Client: The target is an IDEAL domain-containing protein from Vagococcus: MATLDDKIAFLHEVTNEYLFGRREVYWVLNYLETHPAILENVVFVEHADKTTRGLKIISDINEKDPMTLYLFDMTFIDPEQIFHEMRKNWKKELYIEIILPNSNELSSYLAVLEDNPFNSWNDAISSEDEASVDKAIESVLSDFSKENLLKQIDEALEMNDSALFKELSEKLVQETN

The starting minibinder is: SSEIREFIEDLFDGLSEEEFQEYDNAEDPLDAADEFLDNYADEIEDFMEENGIESSMAFYIEAEAVFIRQLKRRR

Folding the sequences together gives this model.
Amino acid sequence: MATLDDKIAFLHEVTNEYLFGRREVYWVLNYLETHPAILENVVFVEHADKTTRGLKIISDINEKDPMTLYLFDMTFIDPEQIFHEMRKNWKKELYIEIILPNSNELSSYLAVLEDNPFNSWNDAISSEDEASVDKAIESVLSDFSKENLLKQIDEALEMNDSALFKELSEKLVQETN
Amino acid sequence: SSEIREFIEDLFDGLSEEEFQEYDNAEDPLDAADEFLDNYADEIEDFMEENGIESSMAFYIEAEAVFIRQLKRRR
């Protein structure tokens, strides 16, 4: 199985030898490389979209949305949201797929690549795994929904839309309970 | 950036000894940093707005590192 040292060596090579379409990818990869406690919970796999908490990262200078976070049936492409989920839920396993040109020839990649435990037809997800995924989803949705909802409330006030303000304020109360 | 570093250092310098000990006693410095940054979320939002900082990611990466450095230095 992949060691922490192998993961660090892989990320070091990726950030130094490959190009990405957004600077935030370098920030995420460097963040992982410099945070061993978080990196120990990272599992490099293929098909991150077939996991309970997966992050796909594409090495392509022309890719405008190089990062996609998969949480159960939901997807997120905003680097800010992705980073905050990574930081807030750092104690949970994160399955990362890094798509590199000619990765099958890269020894550091082969050294860290593990079998995807969810890439099977048996669908045997434990109750603890489902609860962990549900908490991760609630974390992202709670933070994202609350922040976005607060912005919409502010906009309704600026526009003097009292009906919209009331509707959004009631929704905020329900989501915080 | 030097503005983010100074901002976090000023917040940290304002901690009472009791507040510092609570952060220093956390199981992991990352948990302490998360709590510290949450406790000052309003001040952070004001700082980012006043200084035209649009990326919360860039802010939080640097702020976390500064806090953890200050935590270790004060020990």

Where do they meet?

Consultant: The target offers a largely hydrophobic helical patch around Trp27, Tyr31 and Phe83, with Glu80 nearby. His35, Ile38, Trp90 and the basic Arg87, Lys88 and Lys91 extend the site. All structures and outcomes here are computed predictions, untested by experiment.

Client: Take binder aspartate 28 to asparagine with aspartate 34 to glutamate. Asp28 rests on the target's Trp90, while Asp34 forms salt bridges with its Arg87 and Lys88. What is the net effect on binding?

Consultant: A predicted loss. Asn28 still meets Trp90, but Glu34 only leans on Lys88, without either salt bridge. The longer side chain may misplace the charge, though neither edit is isolated.

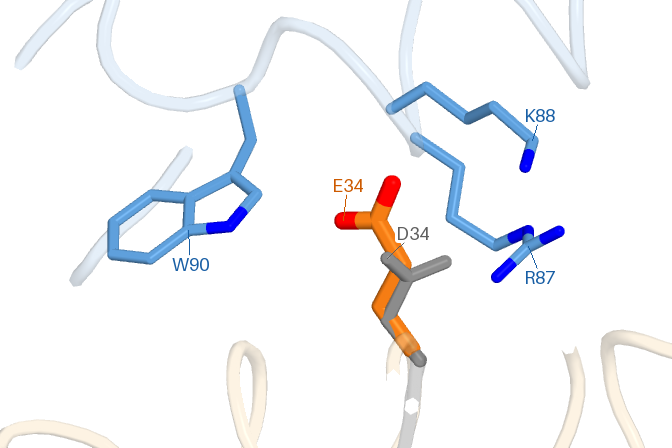
Aspartate 34 to glutamate near Arg87, Lys88 and Trp90, with the old side chain gray, the new orange and target residues blue. The close-ups each come from a single predicted structure, whose polar contacts are dashed; the text counts only contacts that most of the models share.

Client: Is alanine 26 to glutamine with aspartate 28 to tyrosine likely to make the binder stickier? Of the two, only Asp28 touches the target, at Trp90.

Consultant: Yes, likely stickier, and this becomes the best design so far. Gln26 makes no lasting contact, while Tyr28 lies against the target's Trp90 and Lys91. Its ring plausibly covers more surface, but the edits come together.

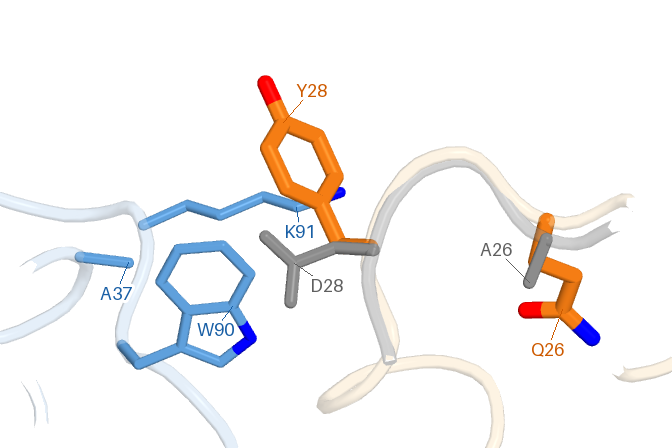
Aspartate 28 to tyrosine and alanine 26 to glutamine, with target Ala37, Trp90 and Lys91.

Client: Binder Met57 nestles among the target's Glu24, Trp27, Val28 and Phe83, its backbone hydrogen-bonding to Glu80. Does methionine 57 to serine lose or gain affinity?

Consultant: It loses a great deal of predicted affinity, and no reliable binding arrangement emerges. Small, polar serine presumably leaves this greasy pocket unfilled.

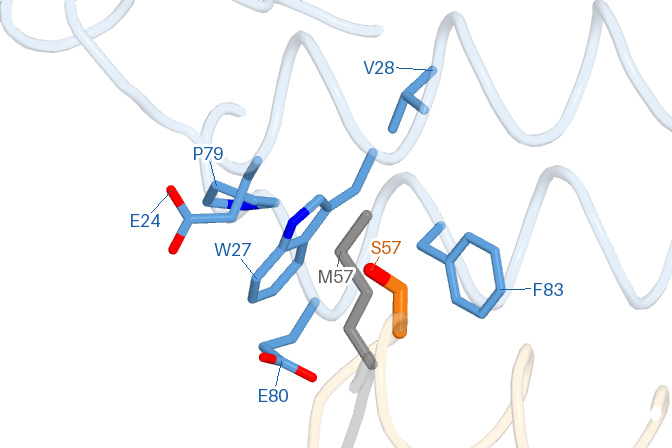
Methionine 57 to serine, overlaid on the earlier pose, among target Trp27, Val28 and Phe83.

Client: Consider serine 55 to arginine with glutamate 64 to leucine. Ser55 hydrogen-bonds to the target's Glu80, and Glu64 to its Tyr31 and His35. Is this variant a weaker or stronger partner?

Consultant: Much weaker, by prediction, with no trustworthy placement on the target. Leucine cannot make those side-chain hydrogen bonds and arginine may be too bulky, so either edit could be responsible.

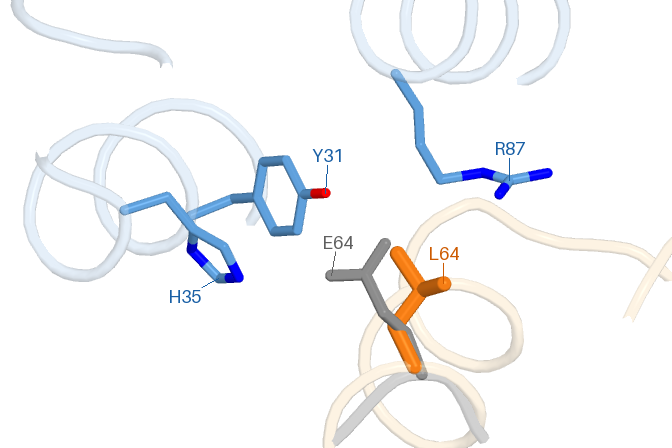
Glutamate 64 to leucine, overlaid on the earlier pose, near target Tyr31, His35 and Arg87.

Client: Binder Ser56 hydrogen-bonds to the target's Glu80 and His84. What does serine 56 to aspartate do to binding overall?

Consultant: The modelled result is a net loss. Only the backbone bond to Glu80 survives, and binder Tyr60 leaves His84. Placing an acid beside Glu80 probably causes repulsion.

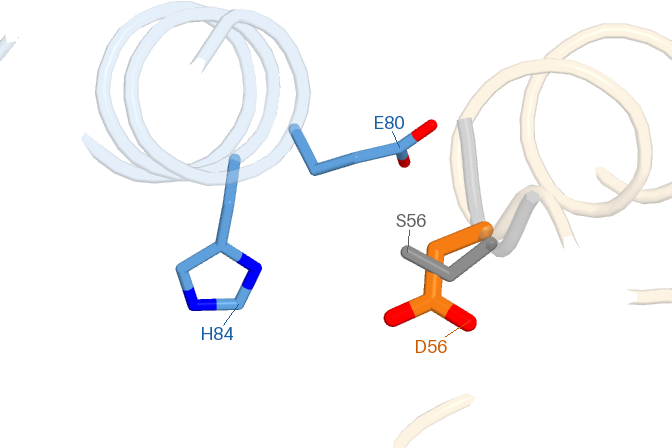
Serine 56 to aspartate beside target Glu80 and His84.

Client: Binder Val66 has no regular contact with the target. Would valine 66 to alanine make the binder stickier?

Consultant: No, likely about unchanged, so valine stays. Ala66 is also outside the interface, which may explain the indifference.

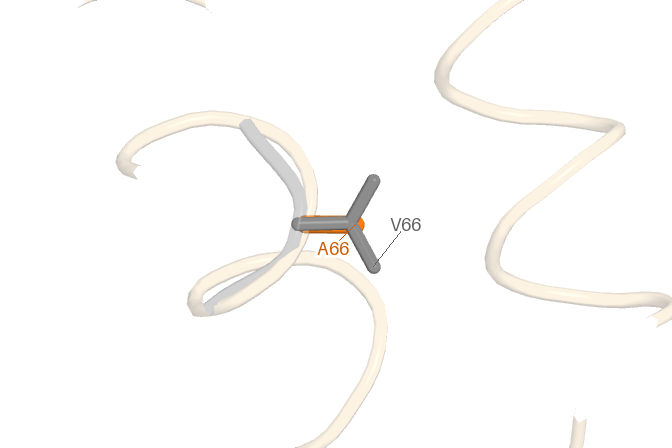
Valine 66 to alanine, with the old binder overlaid on the new pose and no target residue close enough to draw.

Client: Does tyrosine 28 to aspartate gain or lose affinity? The binder's ring currently covers the target's Trp90 and Lys91.

Consultant: It is predicted to lose affinity. Asp28 keeps only Trp90, and binder Ser56 and Tyr60 lose touch with the target's His84. Since Gln26 remains, this reversal suggests tyrosine contributes to the earlier gain.

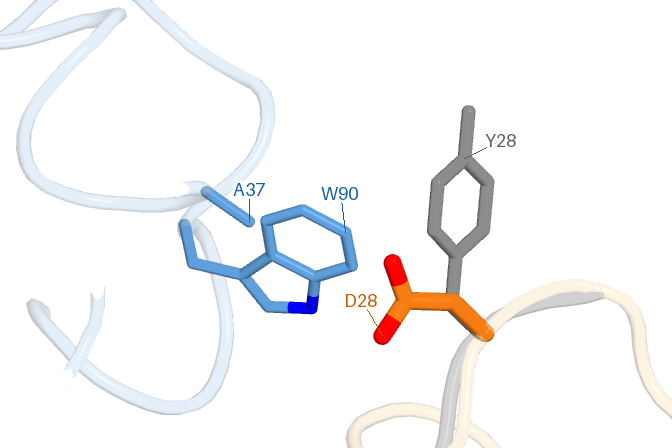
Tyrosine 28 to aspartate, with the old binder overlaid on the new pose, near target Ala37 and Trp90.

Client: Does methionine 57 to histidine, in the target's pocket by Trp27 and Phe83, give a weaker or stronger partner?

Consultant: Far weaker, the prediction suggests, with no dependable pose. Histidine has bulk but is polar and rigid. Together with serine, it implies that the pocket favors a flexible hydrophobic chain.

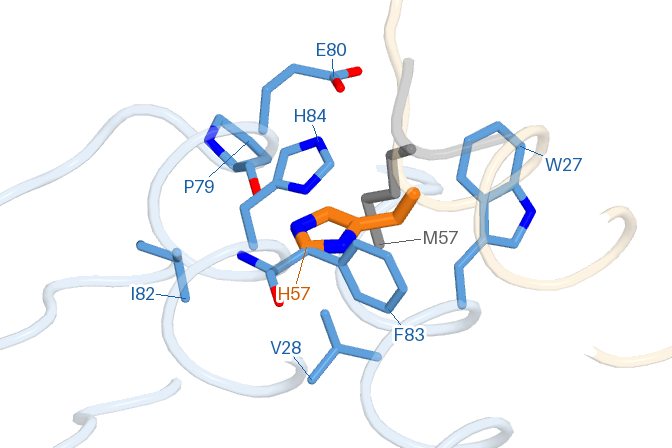
Methionine 57 to histidine, overlaid on the earlier pose, among target Trp27, Val28, Pro79 and Phe83.

Client: What is the net effect of serine 56 to phenylalanine, replacing the binder's link to the target's Glu80 and His84?

Consultant: A predicted gain, giving a new best design so far. Phe56 merely grazes Glu80 and Arg87, so its own contacts explain little. Binder Met57 trades the target's Val28 for Pro79 and Glu80, and Leu30 meets the target's His35, so the binder may settle differently.

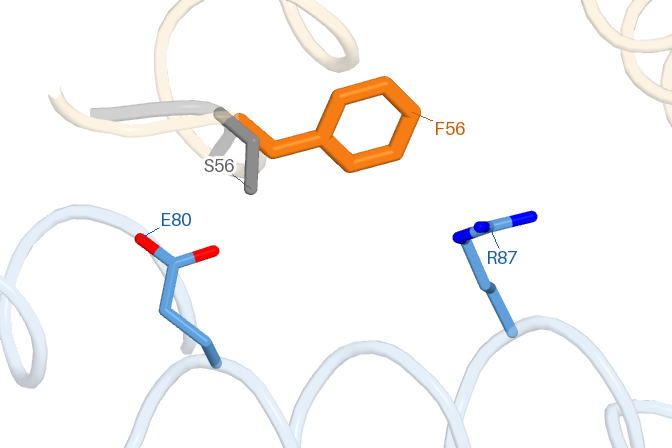
Serine 56 to phenylalanine, with the old binder overlaid on the new pose, near target Glu80 and Arg87.

Client: Is phenylalanine 56 to tyrosine with alanine 58 to threonine likely to be stickier? Phe56 brushes the target's Glu80 and Arg87, and Ala58 sits against its Trp27.

Consultant: No, likely less sticky. Tyr56 bonds to Glu80 through its backbone and Thr58 still meets Trp27, but binder Tyr60 loses the target's Phe83. Either edit could disturb the helix's fit.

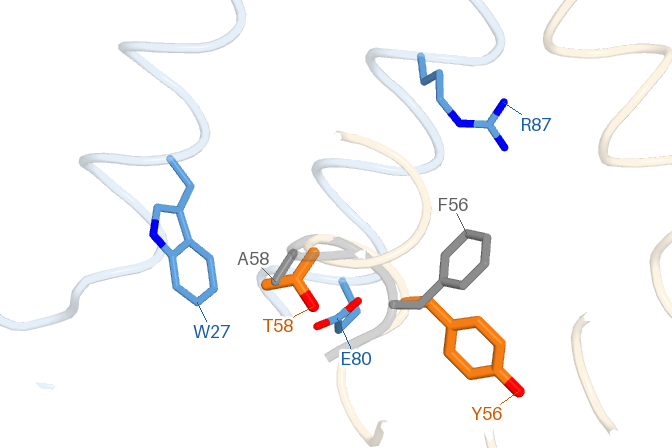
Phenylalanine 56 to tyrosine and alanine 58 to threonine, with target Trp27, Glu80 and Arg87.

Client: With only alanine 58 to valine, again facing the target's Trp27, does affinity rise or fall?

Consultant: Predicted affinity falls. Val58 still touches Trp27, and binder Phe56 gains contact with the target's Arg87, so the contacts do not explain it. Branched valine may fit awkwardly, and it suits helices less than alanine does.

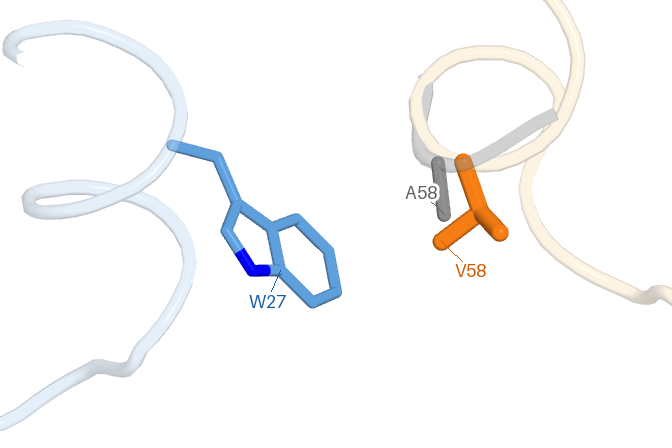
Alanine 58 to valine against target Trp27.

Client: Is the binder a weaker or stronger partner after tyrosine 28 to isoleucine, where the ring meets the target's Trp90 and Lys91?

Consultant: Much weaker, as modelled. Ile28 reaches Trp90 but misses Lys91. Hydrophobicity alone seems insufficient, and a long, flat ring may be needed to span both.

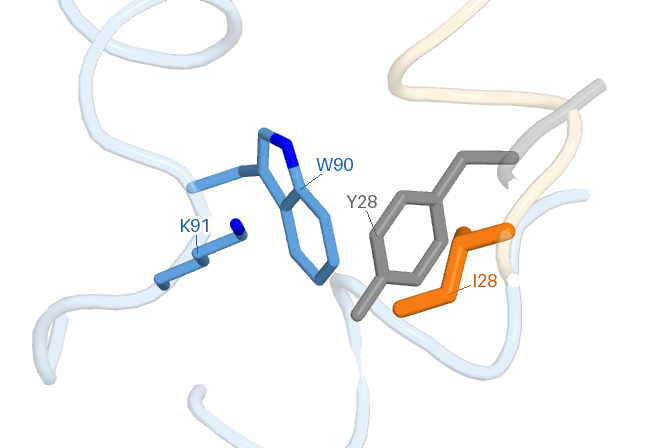
Tyrosine 28 to isoleucine beside target Trp90 and Lys91.

Client: Binder Pro29 makes no lasting target contact. What is the net effect of proline 29 to aspartate?

Consultant: A computed gain, so this is now the best design so far. Asp29 also stays clear of the target, leaving no contact to explain it. Its charge might complement the nearby basic patch, or the backbone might relax.

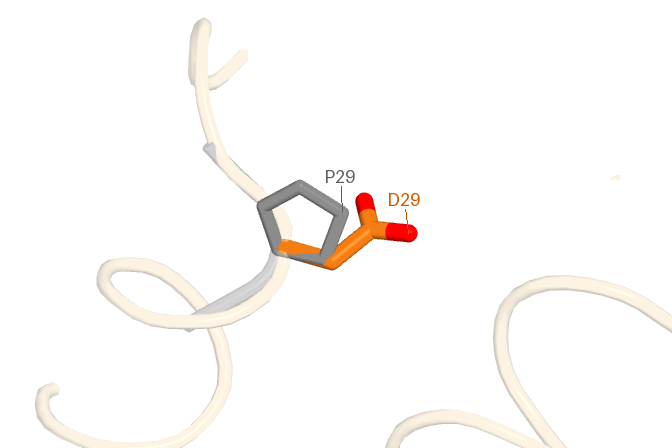
Proline 29 to aspartate, with the old binder overlaid on the new pose and no target residue close enough to draw.

Client: Would alanine 58 to glycine, removing the methyl against the target's Trp27, make the binder stickier?

Consultant: No, likely less sticky. Gly58 hardly reaches Trp27 and may loosen the helix. With valine also faring worse, alanine seems the best-fitting size tried.

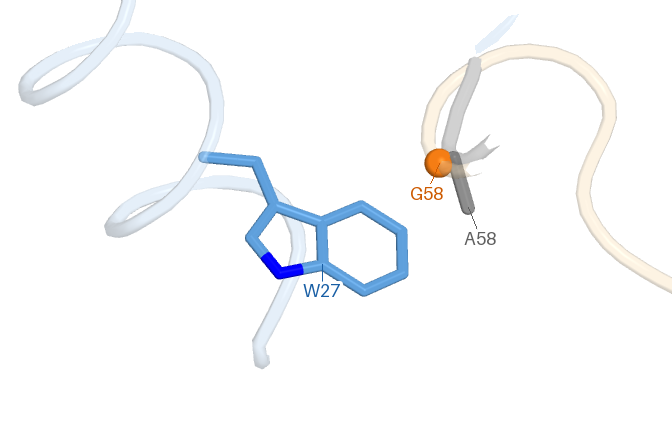
Alanine 58 to glycine beside target Trp27.

Client: Take leucine 30 to aspartate with tyrosine 60 to phenylalanine. Leu30 contacts the target's His35, Ile38 and Trp90, while Tyr60 contacts its Phe83 and hydrogen-bonds to its Arg87. Is affinity lost or gained?

Consultant: Predicted affinity drops sharply. Asp30 only skims His35. Phe60 lies against Tyr31, Phe83 and Arg87 but lacks the hydrogen bond. Swapping a hydrophobic anchor for a charge looks costly, though the edits cannot be separated.

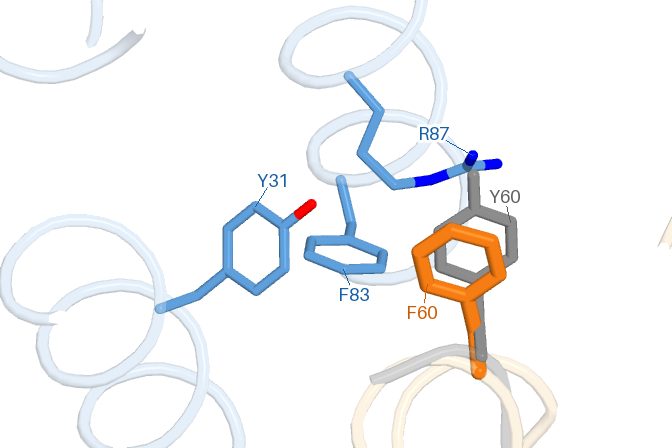
Tyrosine 60 to phenylalanine among target Tyr31, Phe83 and Arg87.

Client: Does tyrosine 40 to methionine with phenylalanine 56 to leucine give a weaker or stronger partner? Tyr40 is off the interface, and Phe56 now bonds to the target's Glu80 through its backbone.

Consultant: Far weaker, according to the prediction. Leu56 keeps that bond and Met40 makes no stable contact. However, binder Met57 shifts from the target's Pro79 and Glu80 back to Val28, and Leu30 leaves the target's His35. This resembles a reversal of the changes accompanying Phe56, but Met40 could also affect the fold.

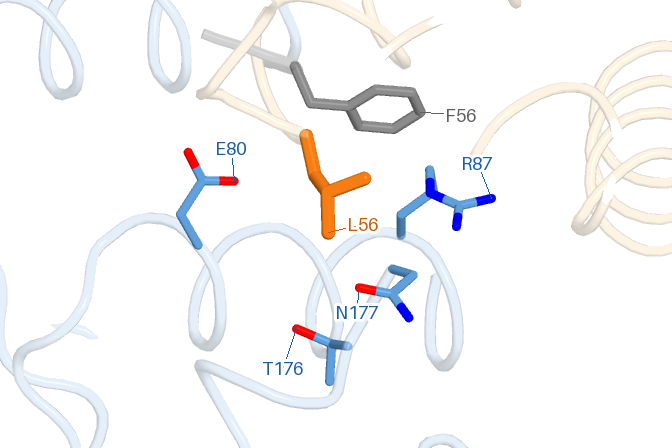
Phenylalanine 56 to leucine, with target Glu80, Arg87, Thr176 and Asn177.

Client: Which design comes out best overall?

Consultant: The one carrying Gln26, Tyr28, Asp29 and Phe56. It is predicted to bind far better than the start, with a confidently modelled interface: SSEIREFIEDLFDGLSEEEFQEYDNQEYDLDAADEFLDNYADEIEDFMEENGIESFMAFYIEAEAVFIRQLKRRR

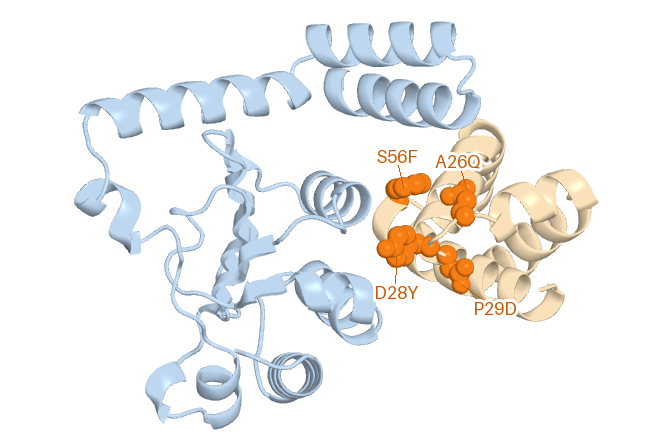
The final complex, with the target pale blue, the binder pale orange and side chains differing from the start as orange spheres.

Client: What does this target want from a binder?

Consultant: The predictions favor flexible, hydrophobic Met57 in the target's Trp27 and Phe83 pocket, small Ala58 against Trp27, and aromatic Tyr28 across Trp90 and Lys91. They also favor Phe56 and Asp29, for less clear reasons.

The modelled interface further rests on hydrophobic Leu30 and Ile61, acidic Asp31, Asp34 and Asp38 facing the target's basic residues, and hydrogen bonds from Ser55, Tyr60 and Glu64, although none of these is tested alone.

The predictions argue against polar residues at binder position 57, an acid at 56, valine or glycine at 58, and giving up the ring at 28.